Target, a phosphopantetheine-binding protein from Gammaproteobacteria: MNNNEIKALILEELSNIAPEIEADDVPDDQDMREALELDSMDFLNLVIAVSKRTQIVIPEADYAKVLTLNAMISYIMNHA

Starting design, a 67-residue minibinder: SEFLAEVNRLPPAEQQRVMKIALDEMLEEMAEMKARGLGSNNPEFRAMRQEYWEIKREYRARFGPIQ

A model of the two together, with the target as the first chain:
Amino acid sequence: MNNNEIKALILEELSNIAPEIEADDVPDDQDMREALELDSMDFLNLVIAVSKRTQIVIPEADYAKVLTLNAMISYIMNHA
Amino acid sequence: SEFLAEVNRLPPAEQQRVMKIALDEMLEEMAEMKARGLGSNNPEFRAMRQEYWEIKREYRARFGPIQ
Repeated sequence: MNNNEIKALILEELSNIAPEIEADDVPDDQDMREALELDSMDFLNLVIAVSKRTQIVIPEADYAKVLTLNAMISYIMNHA
Repeated sequence: SEFLAEVNRLPPAEQQRVMKIALDEMLEEMAEMKARGLGSNNPEFRAMRQEYWEIKREYRARFGPIQ
């Protein structure tokens, strides 16, 4: 998968978890939890959904490395 | 907000229930608005989303994550 495909996947899962959010609302480099008002369950569900679809394991110890949209894309690219 | 002022007058157990119902209804309304093309480009949608986030933030502070 390339960067654009990974980004589209993440944005799709965000809209599933937080229906009030549209793709254009998502900042590239701000903490998604704060920018999009995601609680801890929302963010956990996002990471789980992205991990499942990409087949890339994102252990809890690495959650701090995937807080922004760009950081999550990079994580998946680097571990694919 | 005027909604939260009304909620604050309720017993604690009712506060959680009423806030959860309001949050669910606001999500449904925003989803219906999006289906009609009235998403983030629409000022009424954005205003409702801001109120939704305010209530969600307060719910989280009082009762933890929404389940």

The site is mostly acidic loop. The target presents Glu20, Glu22, Asp25, Glu37, Asp39 and Asp42, interspersed with nonpolar Pro19, Ile21 and Leu36. The binder meets it with helices 2 and 3 and nearby loop residues. All structures and binding effects here are model predictions, so experiments could tell a different story. Each candidate is built on and compared with the template, meaning the best design so far.

The first candidate combines p.Phe45Val and p.Arg57Met, and predicted binding is weaker. Both sit in helix 3. Valine still touches target Glu20, but methionine gives up the arginine's salt bridge to target Glu37 and lies against target Asn16 in a different pose. The lost charge pair may contribute. The starting design remains the template.

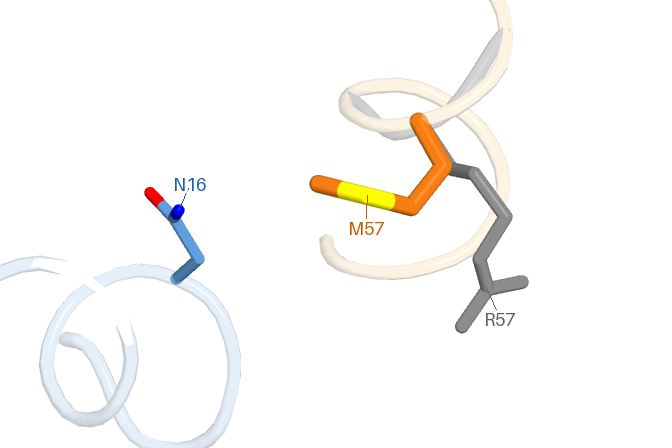
p.Arg57Met near target Asn16, with the old binder laid onto the new pose; in close-ups, old side chains are gray, new ones orange and target residues blue. These views use one predicted model apiece and draw its polar contacts as dashes; the discussion ignores those that don't recur across predictions.

Pairing p.Lys34Arg with p.Trp53Gln is predicted to strengthen binding. In helix 2, Arg34 trades the lysine's hydrogen bond to the target Pro19 backbone for a salt bridge with target Glu22. In helix 3, Trp53 lay against target Ile21, Leu36 and Glu37. Glutamine keeps its hydrogen bond to target Glu20 and adds bonds to the backbone of target Leu36 and Glu37, as a flexible amide can along an exposed loop. The pose shifts, and binder Lys56 and Arg60 gain salt bridges to target Glu20 and Asp39, respectively. Neither swap can take sole credit, and both enter the template.

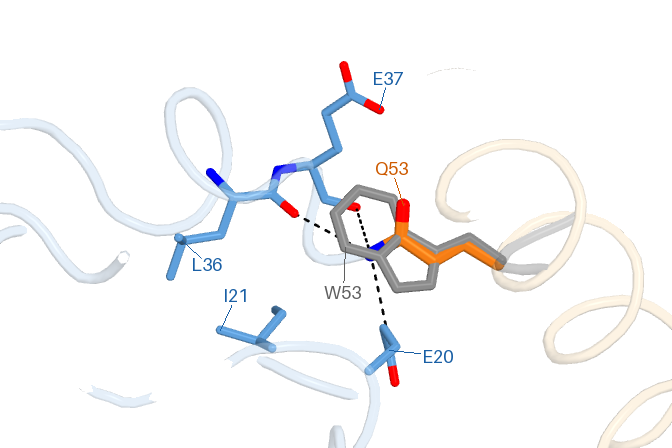
p.Trp53Gln with target Glu20, Ile21, Leu36 and Glu37, the old binder laid onto the new pose.

With p.Met30Arg and p.Arg60Gln, computed binding drops sharply, and no reliable complex emerges. Binder Met30 rests against target Glu20 from helix 2, while Arg60 pairs with target Asp39 and Asp42 from helix 3. Neutral glutamine cannot replace those salt bridges, and a new arginine near Glu20 apparently does not compensate.

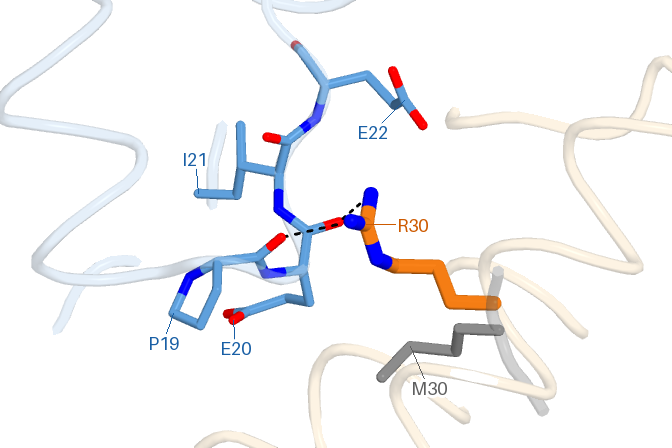
p.Met30Arg beside target Pro19, Glu20, Ile21 and Glu22.

The helix 3 trio p.Gln50Met, p.Tyr52Glu and p.Arg60Asn comes out far behind in the prediction, without a dependable pose. Binder Gln50 only grazes target Glu37, so the other swaps are likelier culprits. Replacing Tyr52 puts a negative charge where a ring lay against target Glu20, and Asn60 lacks the arginine's charge and reach.

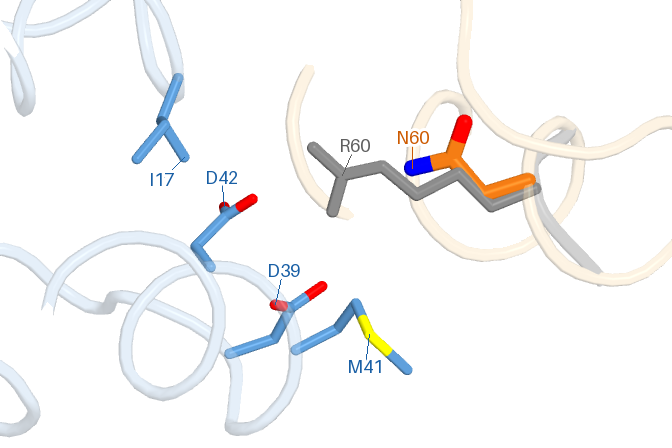
p.Arg60Asn laid onto the template's pose, near target Ile17, Asp39, Met41 and Asp42.

Combining p.Arg34Lys, p.Gln53Phe and p.Lys56Gln is expected to reduce affinity greatly. The binder's placement becomes uncertain, so only the old contacts offer clues. Phenylalanine's ring cannot make Gln53's hydrogen bonds, and neutralizing Lys56 removes its salt bridges to target Glu20 and Asp42.

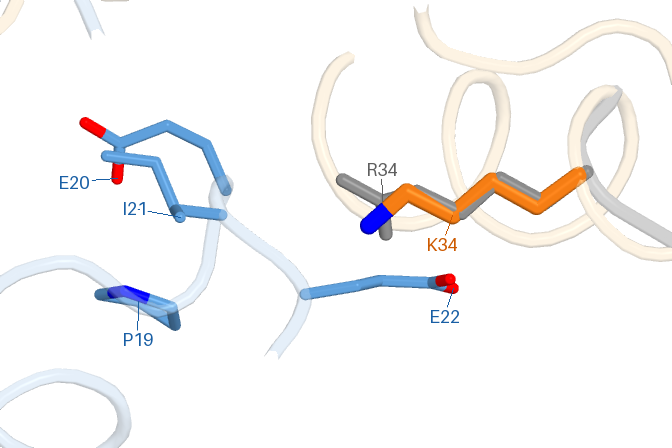
p.Arg34Lys laid onto the template's pose, with target Pro19, Glu20, Ile21 and Glu22.

Predicted binding is also much weaker for p.Arg34Lys, p.Gln53Ser and p.Arg60Lys, with no convincing pose. Every charge is preserved, so charge alone seems insufficient. Lysine lacks arginine's broad hydrogen-bonding head, and serine may be too short to reach the target backbone.

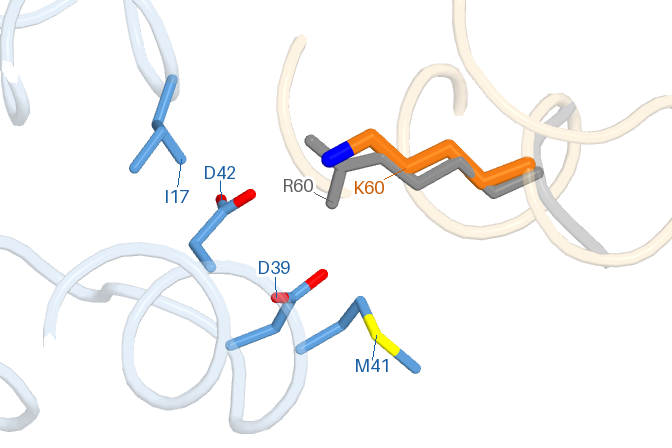
p.Arg60Lys laid onto the template's pose, near target Ile17, Asp39, Met41 and Asp42.

Next come p.Leu27Met, p.Arg49Met and p.Tyr52Met, which are predicted to weaken binding severely and leave the complex unresolved. All three original side chains touch target Glu20. Leu27, in helix 2, also covers target Pro19, and Arg49, in helix 3, pairs with target Asp25. Methionine supplies no charge and may hold this cluster less firmly.

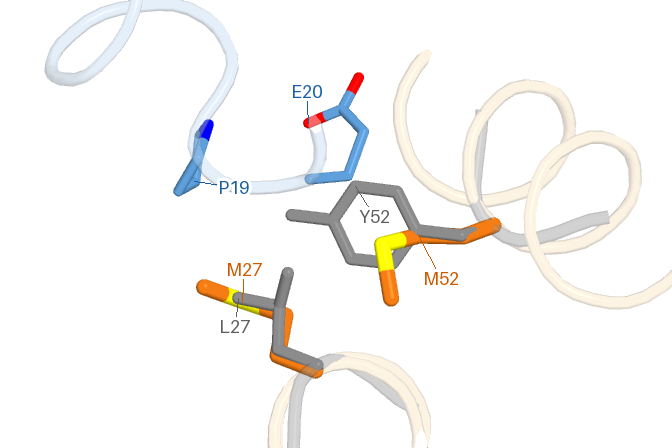
p.Leu27Met and p.Tyr52Met laid onto the template's pose, around target Pro19 and Glu20.

The single swap p.Ser40His lowers computed binding. In the loop between helices 2 and 3, the serine hydrogen-bonds to target Asp25, whereas histidine merely leans on it. Binder Arg49 also leaves Asp25 for target Glu20, Glu37 and the Leu36 backbone, while binder Gln53 loses its bond to that backbone. The template keeps its serine.

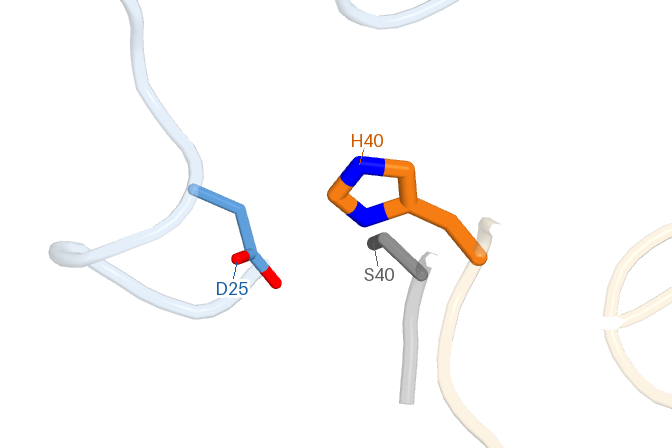
p.Ser40His next to target Asp25.

At the same position, p.Ser40Leu is expected to enhance affinity. Leucine also forfeits the hydrogen bond, but it nestles against target Ile21 as well as Asp25. Binder Arg49 moves much as it does with histidine and now touches Ile21 too. Since both variants lose the serine's bond, nonpolar contact with Ile21 is the likely difference. Leu40 joins the template.

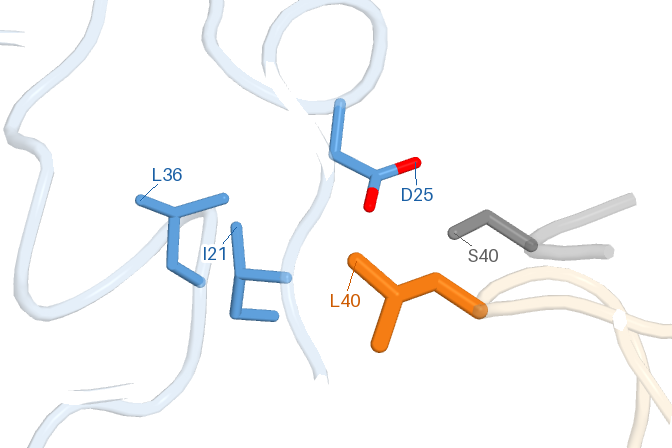
p.Ser40Leu with target Ile21, Asp25 and Leu36.

Three swaps in helix 2, p.Glu25Ala, p.Glu28Gln and p.Arg36Gln, come out ahead in the prediction. None of these binder positions has a lasting target contact before or after, so contacts do not explain the gain. The net charge becomes one unit more positive, which might suit an acidic partner. All three are carried forward.

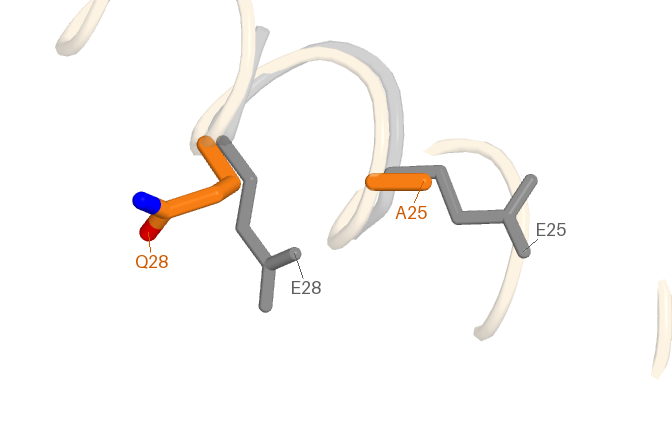
p.Glu25Ala and p.Glu28Gln, with no target residue close enough to draw.

For p.Arg34Gln with p.Arg49Gln, computed binding falls steeply and the pose is no longer trustworthy. In this template, Arg34 pairs with target Glu22 and Asp25 and bonds to the target Glu20 backbone. Arg49 pairs with Glu20's side chain and bonds to the target Leu36 backbone. Glutamine can donate hydrogen bonds, but probably cannot stand in for these long, charged side chains.

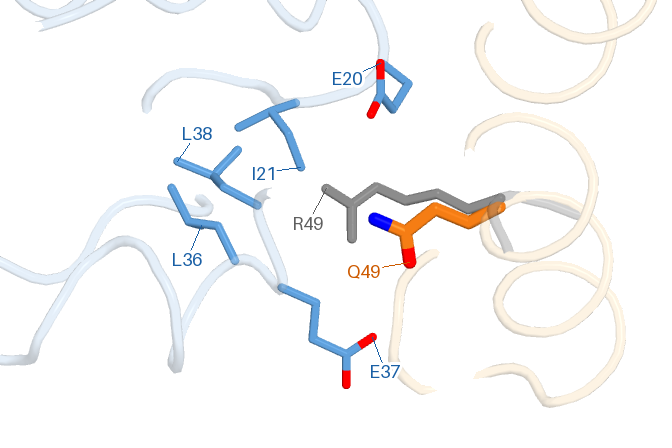
p.Arg49Gln laid onto the template's pose, among target Glu20, Ile21, Leu36, Glu37 and Leu38.

On its own, p.Met30Phe leaves predicted binding about the same. The ring rests on target Glu20 just as methionine does, suggesting that either nonpolar shape will serve. The template retains Met30.

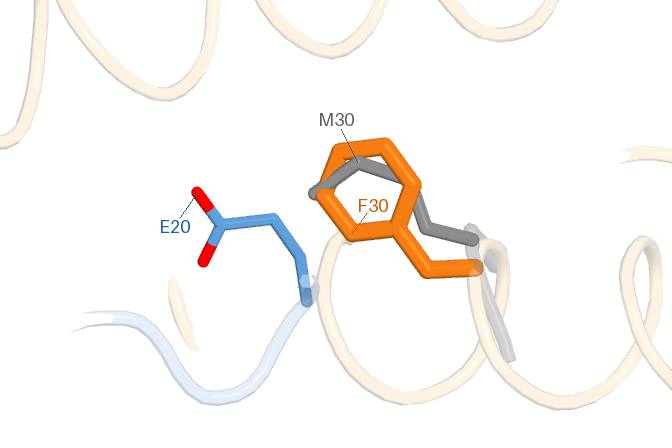
p.Met30Phe against target Glu20.

Together, p.Phe45Ser and p.Arg46Pro are predicted to weaken binding greatly, with no credible complex. Binder Phe45 now only brushes target Glu20, while Arg46 forms a salt bridge with target Glu37. Proline removes that contact and lacks a backbone NH, so it may also distort helix 3.

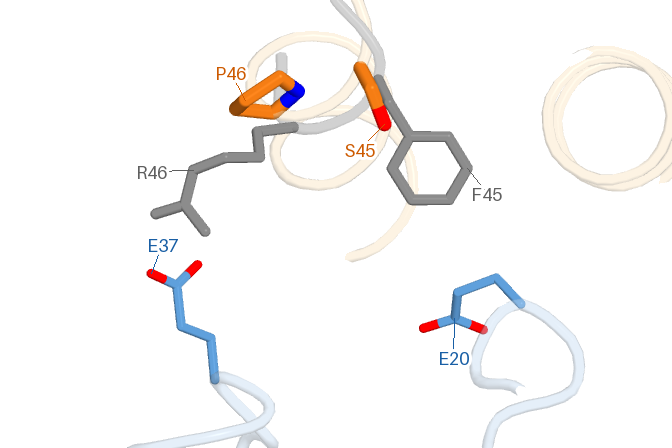
p.Arg46Pro and p.Phe45Ser laid onto the template's pose, with target Glu20 and Glu37.

The candidate carrying p.Leu40Arg, p.Arg49Lys and p.Lys56Glu falls far behind in the prediction and finds no settled pose. Binder Lys56 bonds to the target Ile17 backbone and pairs with target Asp42, which would likely repel a glutamate. The other swaps may also disturb the packing around target Ile21.

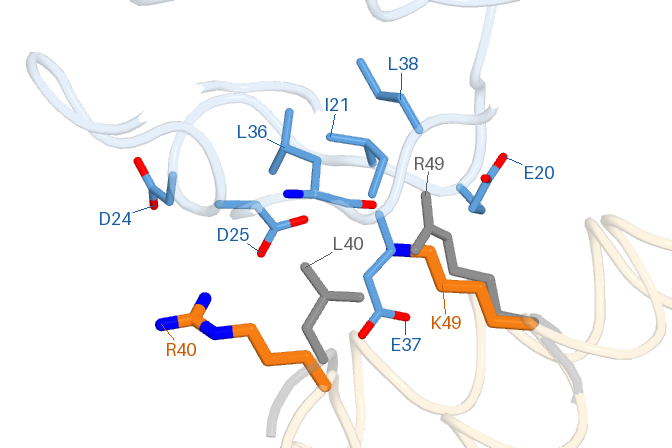
p.Leu40Arg and p.Arg49Lys laid onto the template's pose, near target Glu20, Ile21, Asp24, Asp25, Leu36, Glu37 and Leu38.

Expected affinity is much lower with p.Leu27Met, p.Leu40Tyr and p.Lys56Tyr, and the binder's position is again unclear. Tyrosine cannot reproduce Lys56's salt bridge to target Asp42, and it may be too bulky where Leu40 meets target Ile21. The part played by Met27, near target Pro19, cannot be separated out.

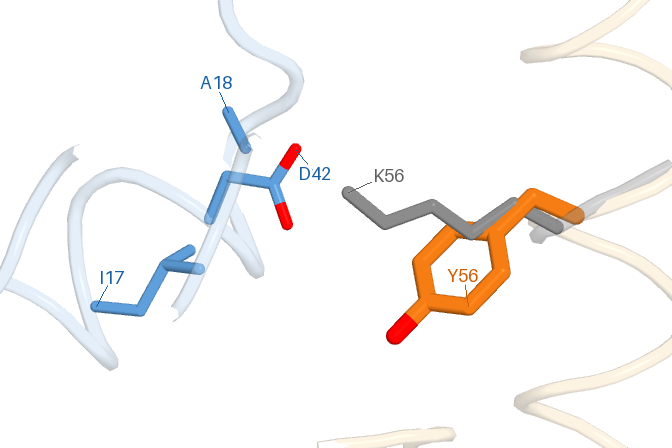
p.Lys56Tyr laid onto the template's pose, beside target Ile17, Ala18 and Asp42.

With p.Arg46Tyr, p.Met48Val and p.Arg62Lys, all in helix 3, predicted binding is stronger. Tyr46 replaces the salt bridge to target Glu37 with a hydrogen bond and packing against the same residue, so a positive charge seems optional here. Binder positions 48 and 62 make no persistent target contact in either form. That makes tyrosine the plausible contributor, though it is not tested alone. The template takes all three.

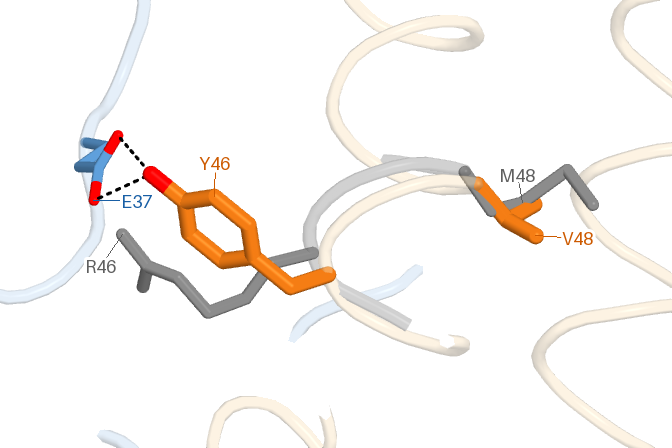
p.Arg46Tyr and p.Met48Val, with target Glu37.

The lone swap p.Lys56Leu sends computed binding far down, leaving no reliable pose. Leucine can neither pair with target Asp42 nor donate a side-chain hydrogen bond to the target Ile17 backbone. This isolates the position and suggests that losing the lysine's amino group also hurts the glutamine, glutamate and tyrosine variants. Lys56 stays.

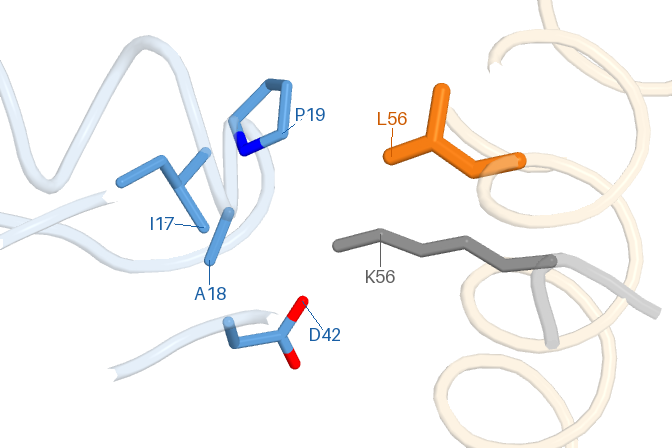
p.Lys56Leu near target Ile17, Ala18, Pro19 and Asp42.

The best design overall carries p.Glu25Ala, p.Glu28Gln, p.Lys34Arg, p.Arg36Gln, p.Ser40Leu, p.Arg46Tyr, p.Met48Val, p.Trp53Gln and p.Arg62Lys. Its modelled interface is confident, and its predicted binding is far stronger than the starting design's.

Its sequence: SEFLAEVNRLPPAEQQRVMKIALDAMLQEMAEMRAQGLGLNNPEFYAVRQEYQEIKREYRAKFGPIQ

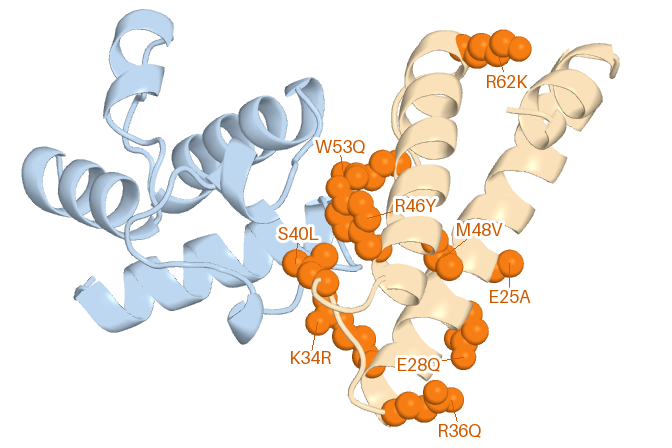
The whole final complex, with the target pale blue, the binder pale orange and side chains that differ from the start as orange spheres.

Against this target, the predictions favor long, positive side chains placed at particular acids: binder Arg34 at target Glu22 and Asp25, Arg49 at Glu20, Lys56 at Asp42, and Arg60 at Asp39 and Asp42. The evidence is cleanest for Lys56, since the arginines are only replaced alongside other swaps.

They also favor close packing between those charges. Binder Leu27, Tyr52 and either methionine or phenylalanine at 30 surround target Glu20, while binder Leu40 covers target Ile21. At target Glu37, neutral hydrogen-bonding residues do well, with binder Tyr46 engaging that residue and Gln53 bonding to its backbone.

The predictions argue against neutralizing or shortening the basic side chains at 34, 49, 56 and 60, facing the site with new acids, or putting histidine at 40 or proline at 46. Of these, only histidine at 40 and leucine at 56 are tested alone.